# Shaping an antibody against an SCP2 domain

The target is an SCP2 domain-containing protein from Nitrososphaerota, possibly just one domain of it. Its site combines helix, strand and loop, and the binder is an antibody Fv.

Target: MVNKSLSALRELVALASEKPLIKMRTARMVKTFQFKPSDSPPYYLQIVNGVLKVGEGEATNPVATIIATDEDLAGIIKGNVDPVQLFFAGRVKVQGSLFDAQELATILRDAAR

Starting antibody: VH: QVQLQQPGTDLVKPGASVKLSCKASGYTFTGYQFHWVKQRPGQGLEWIGNIANGNEPLNQNEKFKNKATLTVDKSSSTAYMHLSSLTSEDSAVYYCAIVGPKDYYWGQGTTLTVSS VL: DIVMTQSQKFMSTSVGDRVSVTCKASQNVGNLLAWYQQKPGQSPKALIYSASKRMSGVPDRFTGSGSGTDFTLTISDVQSEDLTEYFCEQLGYFPLTFGGGTKLEIK

Predicted structure:
């Protein structure tokens, strides 16, 4: 089954890999972010020293886990929807570090430019 | 103007359960959360958990995992916290709060006394 | 859990003074910090959100500053009604946690 949000993330990571600003912002990061769509299989984003990689399934030791519908996650990743509004509405749950999840949202937004 | 109405006091016996209420009025935004906070002298303020207005469970402090259950009745704009297996350690003031991106409003608190 | 430390439990000041209440987080919480005022027998009242942004209706004499781990609430031109207790709260990590409080007292 094709997750719209997973496909969107893979496209975004491909774009981000070519952007020096994103490489600079992520150059000192060693962080893994778990995504758990409520209606699709889970996947994760790993950021290690400027390299962004997408993996399927469940990661070990993610700093944050982001839980929403596949459609809402796709909207967030593509920059079509404000993740802060969805968080307070209860459509996006965050387990672990809300600070790191907020930082990720900023990185994803800048990568989509 | 946002108002959060909580009963002022509640007296219960050890081992019983209680359901504390928090009724919101004057709030028209859909993007907010109810938060619950416990306050005892010498213990300070302890965050219990949060729940979205649409009865969407969000997070709960593990310390209260087996003590407190949060629910919301969206039709009456009322948040509830169910406390079970009450002991004297549960005697406290319990606050509800509405929290949004820029909105932090607190109820007046319910003083719960657990007494044999 | 993130430990929020308000190292001074009591501070003496006078009406008209400038006083600063400090709060330290055990790890980086960015700007996800709020300041509350609590008067005896009352619920907390939010003063500052996002470390430095004043809630609507809060007087200009209250100023929040800092980010990361070190935060300050500054009260300029202290009024008699400000002689009460102040708490910080971090909102960067679950569970959300509060500082132990700082009571401002008349000198």
């Amino acid at each position: 089954m094709v997750n719209k949000s997973l496909s969107a993330l893979r496209e975004l990571v491909a774009l981000a890999s070519e952007k020096p600003l994103i490489k600079m912002r992520t150059a000192r990061m060693v962080k893994t972010f778990q995504f758990k769509p409520s209606d699709s299989p889970p996947y994760y984003l790993q950021i290690v020293n400027g390299v962004l990689k997408v993996g399927e399934g469940e990661a070990t030791n993610p700093v944050a886990t982001i839980i929403a519908t596949d459609e809402d996650l796709a909207g967030i990743i593509k920059g079509n929807v404000d993740p802060v509004q969805l968080f307070f509405a209860g459509r996006v749950k965050v387990q672990g570090s809300l600070f790191d999840a907020q930082e990720l949202a900023t990185i994803l937004r800048d990568a989509a430019r | 103007q946002v108002q959060l109405q909580q009963p002022g006091t509640d007296l219960v016996k050890p081992g019983a359960s209680v359901k504390l209420s928090c009724k919101a009025s004057g709030y028209t935004f859909t993007g907010y959360q109810f938060h619950w906070v416990k306050q005892r002298p010498g213990q300070g303020l302890e965050w219990i958990g949060n729940i979205a207005n649409g009865n969407e469970p969000l997070n709960q402090n593990e310390k209260f995992k087996n003590k407190a259950t949060l629910t919301v009745d969206k039709s009456s704009s009322t948040a509830y916290m169910h406390l079970s297996s009450l002991t004297s350690e549960d005697s406290a003031v319990y606050y509800c709060a509405i929290v949004g991106p820029k909105d932090y409003y607190w109820g007046q608190g319910t003083t719960l006394t657990v007494s044999s | 859990d993130i430990v929020m430390t308000q190292s001074q439990k009591f501070m003496s000041t006078s009406v008209g003074d400038r006083v600063s209440v400090t709060c330290k987080a055990s790890q980086n919480v960015g700007n996800l910090l709020a300041w509350y005022q609590q008067k005896p027998g009352q619920s907390p009242k939010a003063l500052i959100y996002s470390a430095s942004k004043r809630m609507s209706g809060v007087p200009d004499r209250f100023t929040g500053s800092g980010s990361g781990t070190d935060f300050t609430l500054t009260i300029s031109d202290v009024q008699s009604e400000d002689l009460t207790e102040y708490f910080c709260e971090q909102l960067g990590y679950f569970p959300l946690t509060f500082g132990g409080g700082t009571k401002l007292e008349i000198k």

Numbering runs sequentially along each chain. The target's site comprises helical F87, F88, A89, L98, F99 and Q102, strand residues K93, V94 and Q95, and loop residues G90, G96 and S97.

All structures and substitution effects here are computed, not measured. Each mutant is compared with the working design, the best so far.

## 1. Across the heavy-chain loops

Heavy-chain G31 grazes target F88 and A89, L58 brushes G90 and K93, and K102 has no stable contact. What do G31R, L58D and K102H do?

Result: The modelled interaction gets much stronger, and this becomes the working design. Heavy-chain D58 packs against target K93, R31 grazes F88, and H102 stays uninvolved. An acid beside a lysine plausibly helps, though no substitution is isolated.

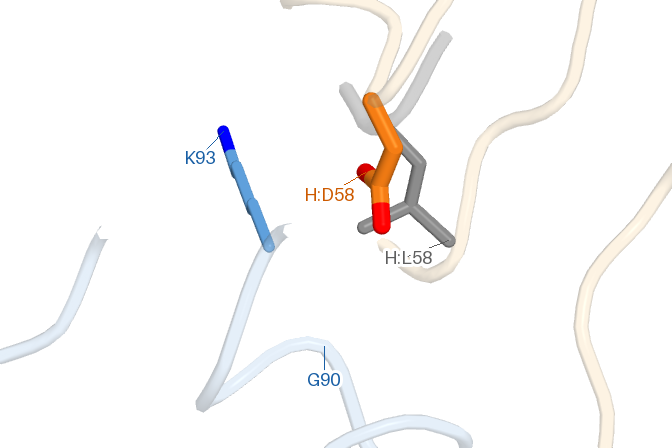
Heavy-chain L58D near target G90 and K93, with the old side chain gray, the new orange and the target blue. The close-ups each come from a single predicted structure, whose polar contacts are dashed; a bond that most other predictions lack is treated as absent in the text.

## 2. CDR-H1, H2 and L3

Heavy-chain T30 and A52 skim target F88 and A89, P57 now lacks a lasting contact, and light-chain Y93 rests against S97 and F99. How do heavy-chain T30G, A52S and P57N fare with light-chain Y93S?

Result: The mutant is predicted to bind more tightly, and all four carry forward. Light-chain S93 hydrogen-bonds to the target's G96 backbone, while the heavy-chain trio makes at most light contact. A small polar residue may suit this loop better than a ring.

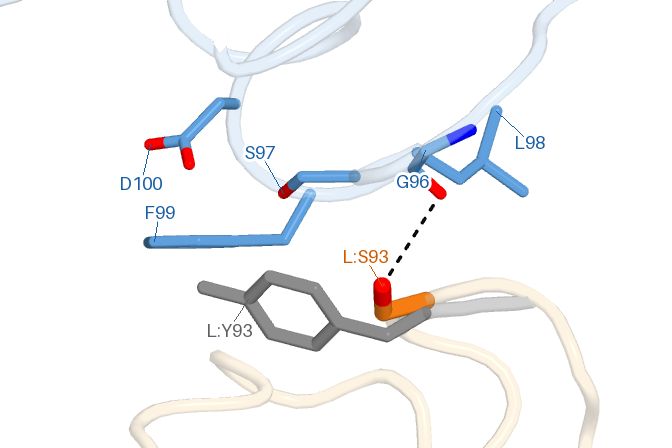
Light-chain Y93S beside target residues G96 to D100.

## 3. Around the aromatic residues

Heavy-chain Y32 grazes target F88, and N59 hydrogen-bonds to V94's backbone. Light-chain N28 packs against F99, and G92 bonds backbone to backbone with L98 and F99. What follows from heavy-chain Y32M and N59W plus light-chain N28M and G92V?

Result: Binding is far less likely, by the model, and no reliable pose emerges. Bulk at light-chain 92 or heavy-chain 59 could disrupt those bonds.

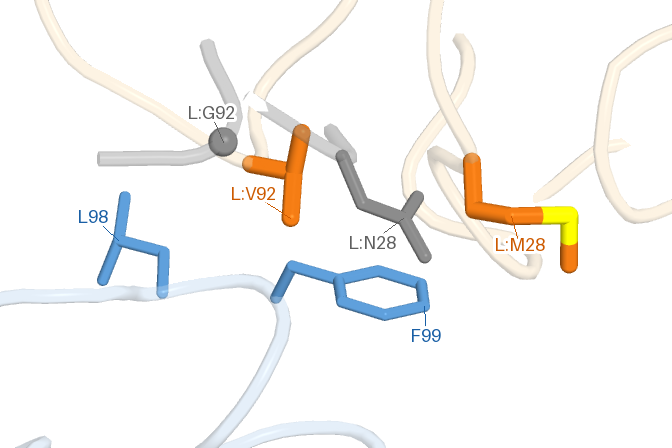
Light-chain G92V and N28M with target L98 and F99.

## 4. Both ends of the site

Heavy-chain Q33 hydrogen-bonds to target F87's backbone and packs against F87 and F88; S52 skims F87 to G90, and E56 brushes K93. Light-chain G92 holds the L98–F99 backbone. What about heavy-chain Q33T, S52N and E56Q with light-chain G92W?

Result: The set is predicted to be very harmful, leaving the pose uncertain. Threonine may lack glutamine's reach, and tryptophan may not fit.

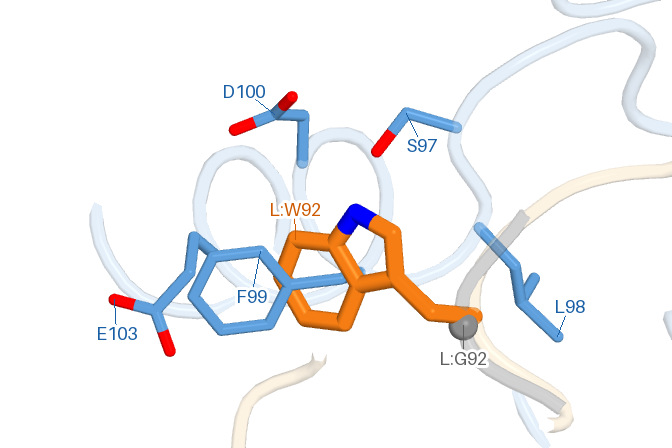
Light-chain G92W laid onto the earlier pose, near target S97 to D100 and E103.

## 5. CDR-H1, L1 and L3

Heavy-chain G30 skims target Q85, F88 and A89. Light-chain L32 packs against L98 and F99, flanked by glancing contacts from V29 and L91. How does heavy-chain G30D fare with light-chain V29G, L32Y and L91P?

Result: Predicted binding is much weaker, with no dependable pose. The substitutions may distort the hydrophobic surface facing target L98 and F99.

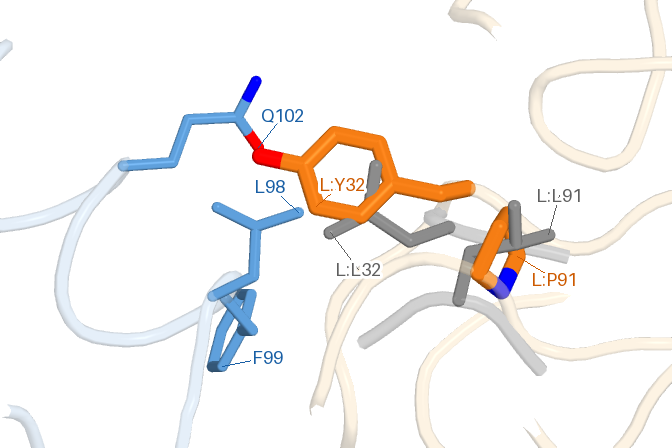
Light-chain L32Y and L91P laid onto the earlier pose, near target L98, F99 and Q102.

## 6. CDR-L1 and L3

Light-chain V29 grazes target F99, and L96 makes no consistent contact. What do V29M and L96Q do?

Result: The modelled interaction weakens sharply. Light-chain M29 still grazes target F99, Q96 stays uninvolved, and F94 gains packing against F87. These contacts do not explain the drop.

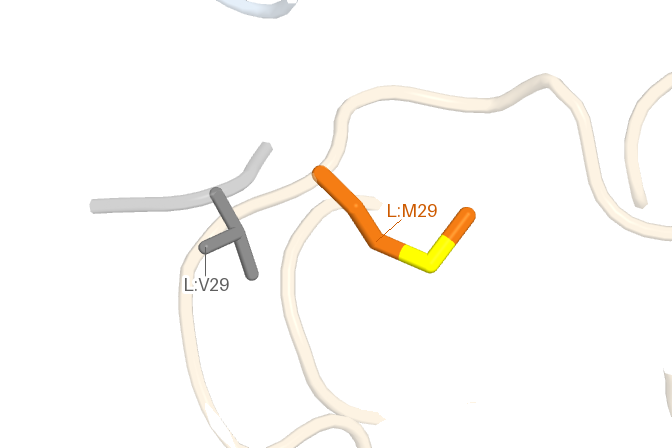
Light-chain V29M, with no target residue near enough to draw.

## 7. CDR-H2 and L3

Heavy-chain N53 brushes target G90, while light-chain G92 bonds to the L98–F99 backbone. What comes of heavy-chain N53K with light-chain G92T?

Result: By the model, this mutant is far less likely to bind, and its placement is unclear. Even threonine may crowd the backbone pairing, though the lysine could also be responsible.

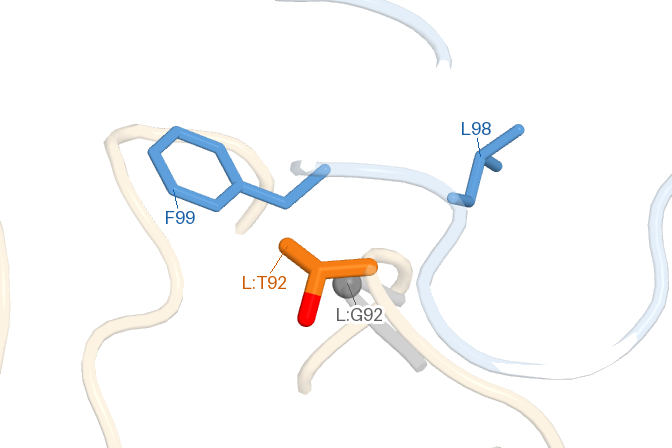
Light-chain G92T laid onto the earlier pose, beside target L98 and F99.

## 8. Facing target F88

Heavy-chain Q33 bonds to target F87 and packs against F88; G30 and G100 graze F88, and E56 brushes K93. How do G30S, Q33K, E56D and G100N fare?

Result: Much weaker binding is predicted, without a trustworthy pose. Lysine at heavy-chain 33 would put a charge against aromatic rings in place of a neutral amide, one possible cause.

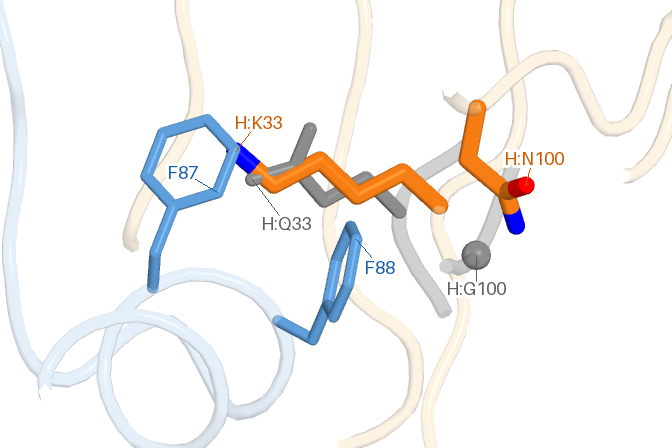
Heavy-chain Q33K and G100N with target F87 and F88.

## 9. CDR-L1 and L2

Light-chain V29 grazes target F99, and M55 has no stable contact. What do V29M and M55Q do?

Result: The pair is predicted to be helpful and joins the working design. Local contacts stay the same, but heavy-chain G30 gains a backbone hydrogen bond with target A89, so the effect may be indirect. Since mutant 6 also carries V29M, the accompanying substitution appears to matter, hinting at L96Q as the problem there.

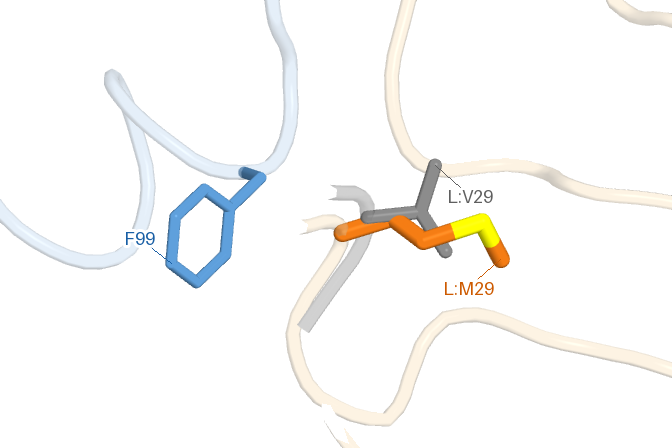
Light-chain V29M near target F99.

## 10. CDR-H3 and L3

Heavy-chain P101 lies against target F88. Light-chain L91 brushes L98, and G92 pairs with the L98–F99 backbone. What about heavy-chain P101Q with light-chain L91D and G92E?

Result: The modelled interaction becomes far weaker, and no convincing pose remains. Polar and charged groups probably suit these hydrophobic surfaces poorly.

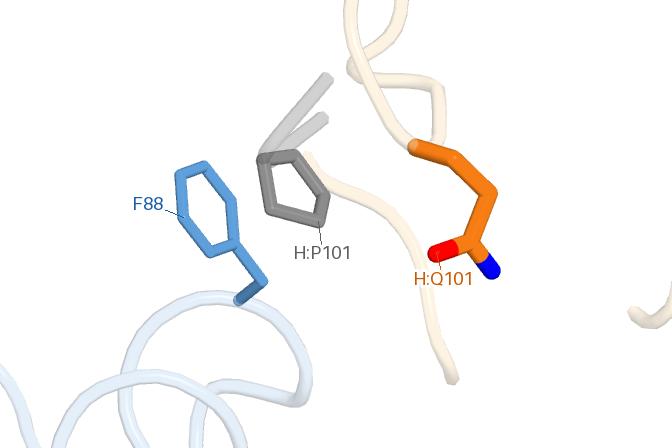
Heavy-chain P101Q laid onto the earlier pose, beside target F88.

## 11. Neighboring pairs in each chain

Heavy-chain S52 skims target G90 and K93, and N53 now hydrogen-bonds to A89's backbone. Light-chain L91 brushes L98, beside G92's backbone bonds. How do heavy-chain S52V and N53E fare with light-chain L91P and G92L?

Result: This combination is predicted to be very harmful, and its pose is unresolved. Glutamate cannot donate asparagine's hydrogen bond, and proline and leucine may deform CDR-L3.

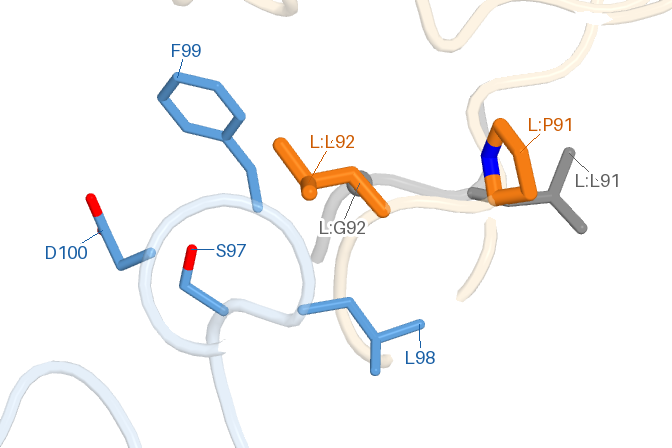
Light-chain G92L and L91P laid onto the earlier pose, near target S97 to D100.

## 12. CDR-H2 and L1

Heavy-chain N53 bonds to target A89's backbone, and light-chain G30 grazes F99. What follows from heavy-chain N53Q with light-chain G30S?

Result: The mutant is predicted to bind much more weakly. Heavy-chain Q53 bonds to target G90's backbone instead, and light-chain S30 packs against F99. The longer amide may shift the fit, but the contacts give no clear cause.

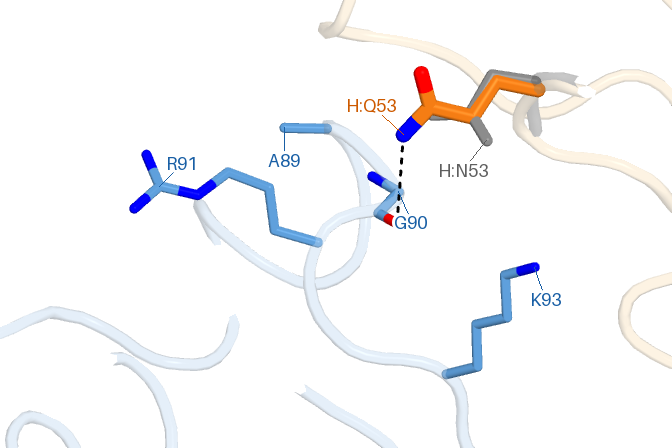
Heavy-chain N53Q with target A89, G90, R91 and K93.

## 13. CDR-H1 and L3

Heavy-chain G30 pairs with target A89's backbone, and light-chain S93 bonds to G96's. What do heavy-chain G30N and light-chain S93D do?

Result: Binding becomes far less likely, by the model. Heavy-chain N30 merely packs against target A89, light-chain D93 only skims G96 and S97, and light-chain F94 loses its backbone bond with G96. Those lost hydrogen bonds probably explain the decline.

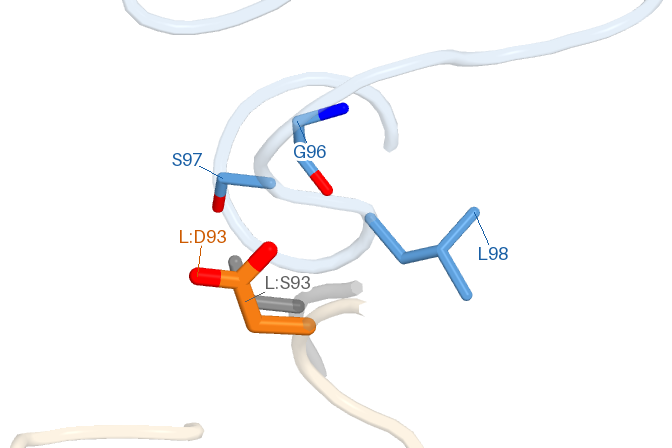
Light-chain S93D with target G96, S97 and L98.

## 14. CDR-H2, H3 and L3

Heavy-chain E56 now has no lasting contact, V99 grazes target F88, and light-chain F94 pairs with G96's backbone. What about heavy-chain E56D and V99T with light-chain F94A?

Result: The modelled interaction gets weaker. Light-chain A94 keeps the backbone bond, and heavy-chain T99 still grazes F88. Heavy-chain D56, D58 and N59 gain hydrogen bonds to target K93, Q95 and G96, respectively. However, heavy-chain Q33 loses its F87 bond and F88 packing, and N53 its A89 bond, losses that apparently outweigh the gains.

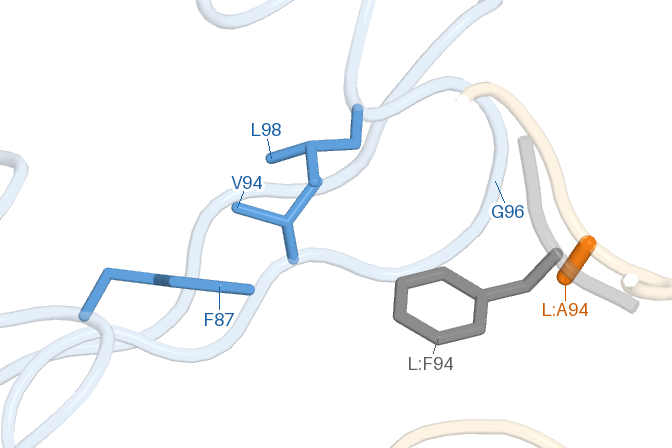
Light-chain F94A with target F87, V94, G96 and L98.

## 15. CDR-H1 and H2

Heavy-chain G30 bonds to target A89, Y32 grazes F88, Q33 engages F87 and F88, and D58 now forms a salt bridge with K93. How do G30R, Y32F, Q33N and D58S fare?

Result: Predicted binding falls steeply, with no credible pose. Serine cannot form the salt bridge, and asparagine may fall short of target F87.

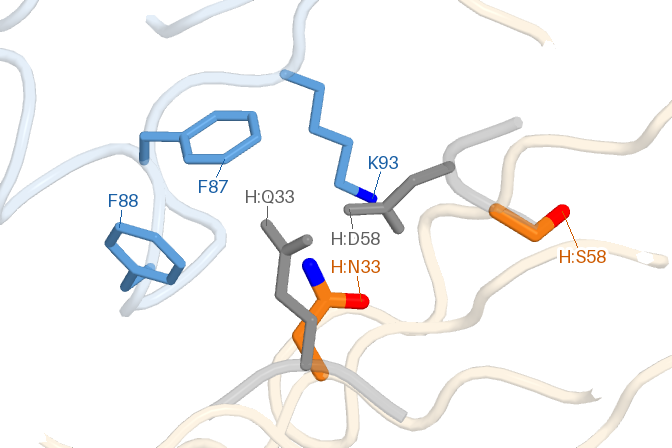
Heavy-chain Q33N and D58S laid onto the earlier pose, near target F87, F88 and K93.

## 16. CDR-H1, H2 and L3

Heavy-chain Q33 engages target F87 and F88, S52 skims G90 and K93, and light-chain F94 bonds to G96. What comes of heavy-chain Q33K and S52N with light-chain F94V?

Result: The trio is predicted to be very harmful, and no reliable pose forms. Losing heavy-chain Q33 is again a suspect, though never tested alone.

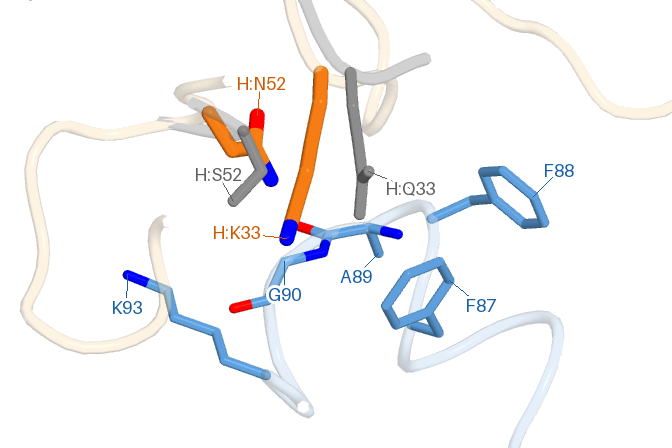
Heavy-chain Q33K and S52N laid onto the earlier pose, near target F87 to G90 and K93.

## What this target wants

The best design is mutant 9, which has a confidently modelled interface and is predicted to bind far more tightly than the start. It carries heavy-chain T30G, G31R, A52S, P57N, L58D and K102H, and light-chain V29M, M55Q and Y93S.

Final antibody: VH: QVQLQQPGTDLVKPGASVKLSCKASGYTFGRYQFHWVKQRPGQGLEWIGNISNGNENDNQNEKFKNKATLTVDKSSSTAYMHLSSLTSEDSAVYYCAIVGPHDYYWGQGTTLTVSS VL: DIVMTQSQKFMSTSVGDRVSVTCKASQNMGNLLAWYQQKPGQSPKALIYSASKRQSGVPDRFTGSGSGTDFTLTISDVQSEDLTEYFCEQLGSFPLTFGGGTKLEIK

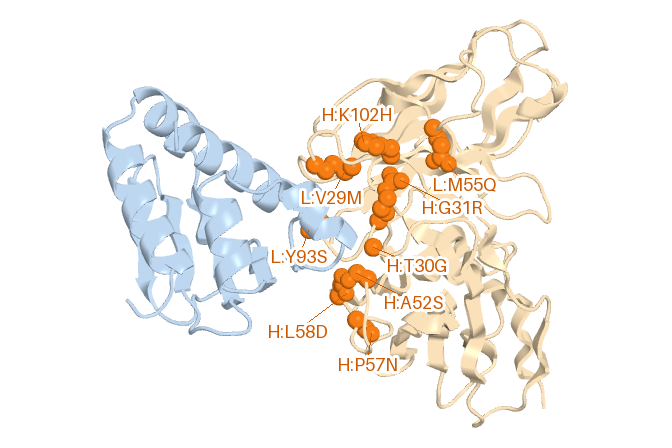
The final complex, with the target pale blue, the antibody pale orange and changed side chains as orange spheres.

The predictions favor bonding to the target's exposed backbone. Small residues suit this: heavy-chain G30 at target A89, light-chain G92 at L98 and F99, and light-chain S93 at G96, which light-chain F94's backbone also holds. Neutral amides of the existing lengths, heavy-chain Q33, N53 and N59, reach target F87, A89 and V94.

They also favor an acid at heavy-chain 58 opposite target K93, and packing against the phenylalanines: heavy-chain Q33 and P101 on F88, light-chain N28 and L32 on F99.

Avoid side chains at light-chain 92, replacements for heavy-chain Q33 or N53, and new charges against the hydrophobic patches. Because substitutions come in groups, each of these preferences remains an inference.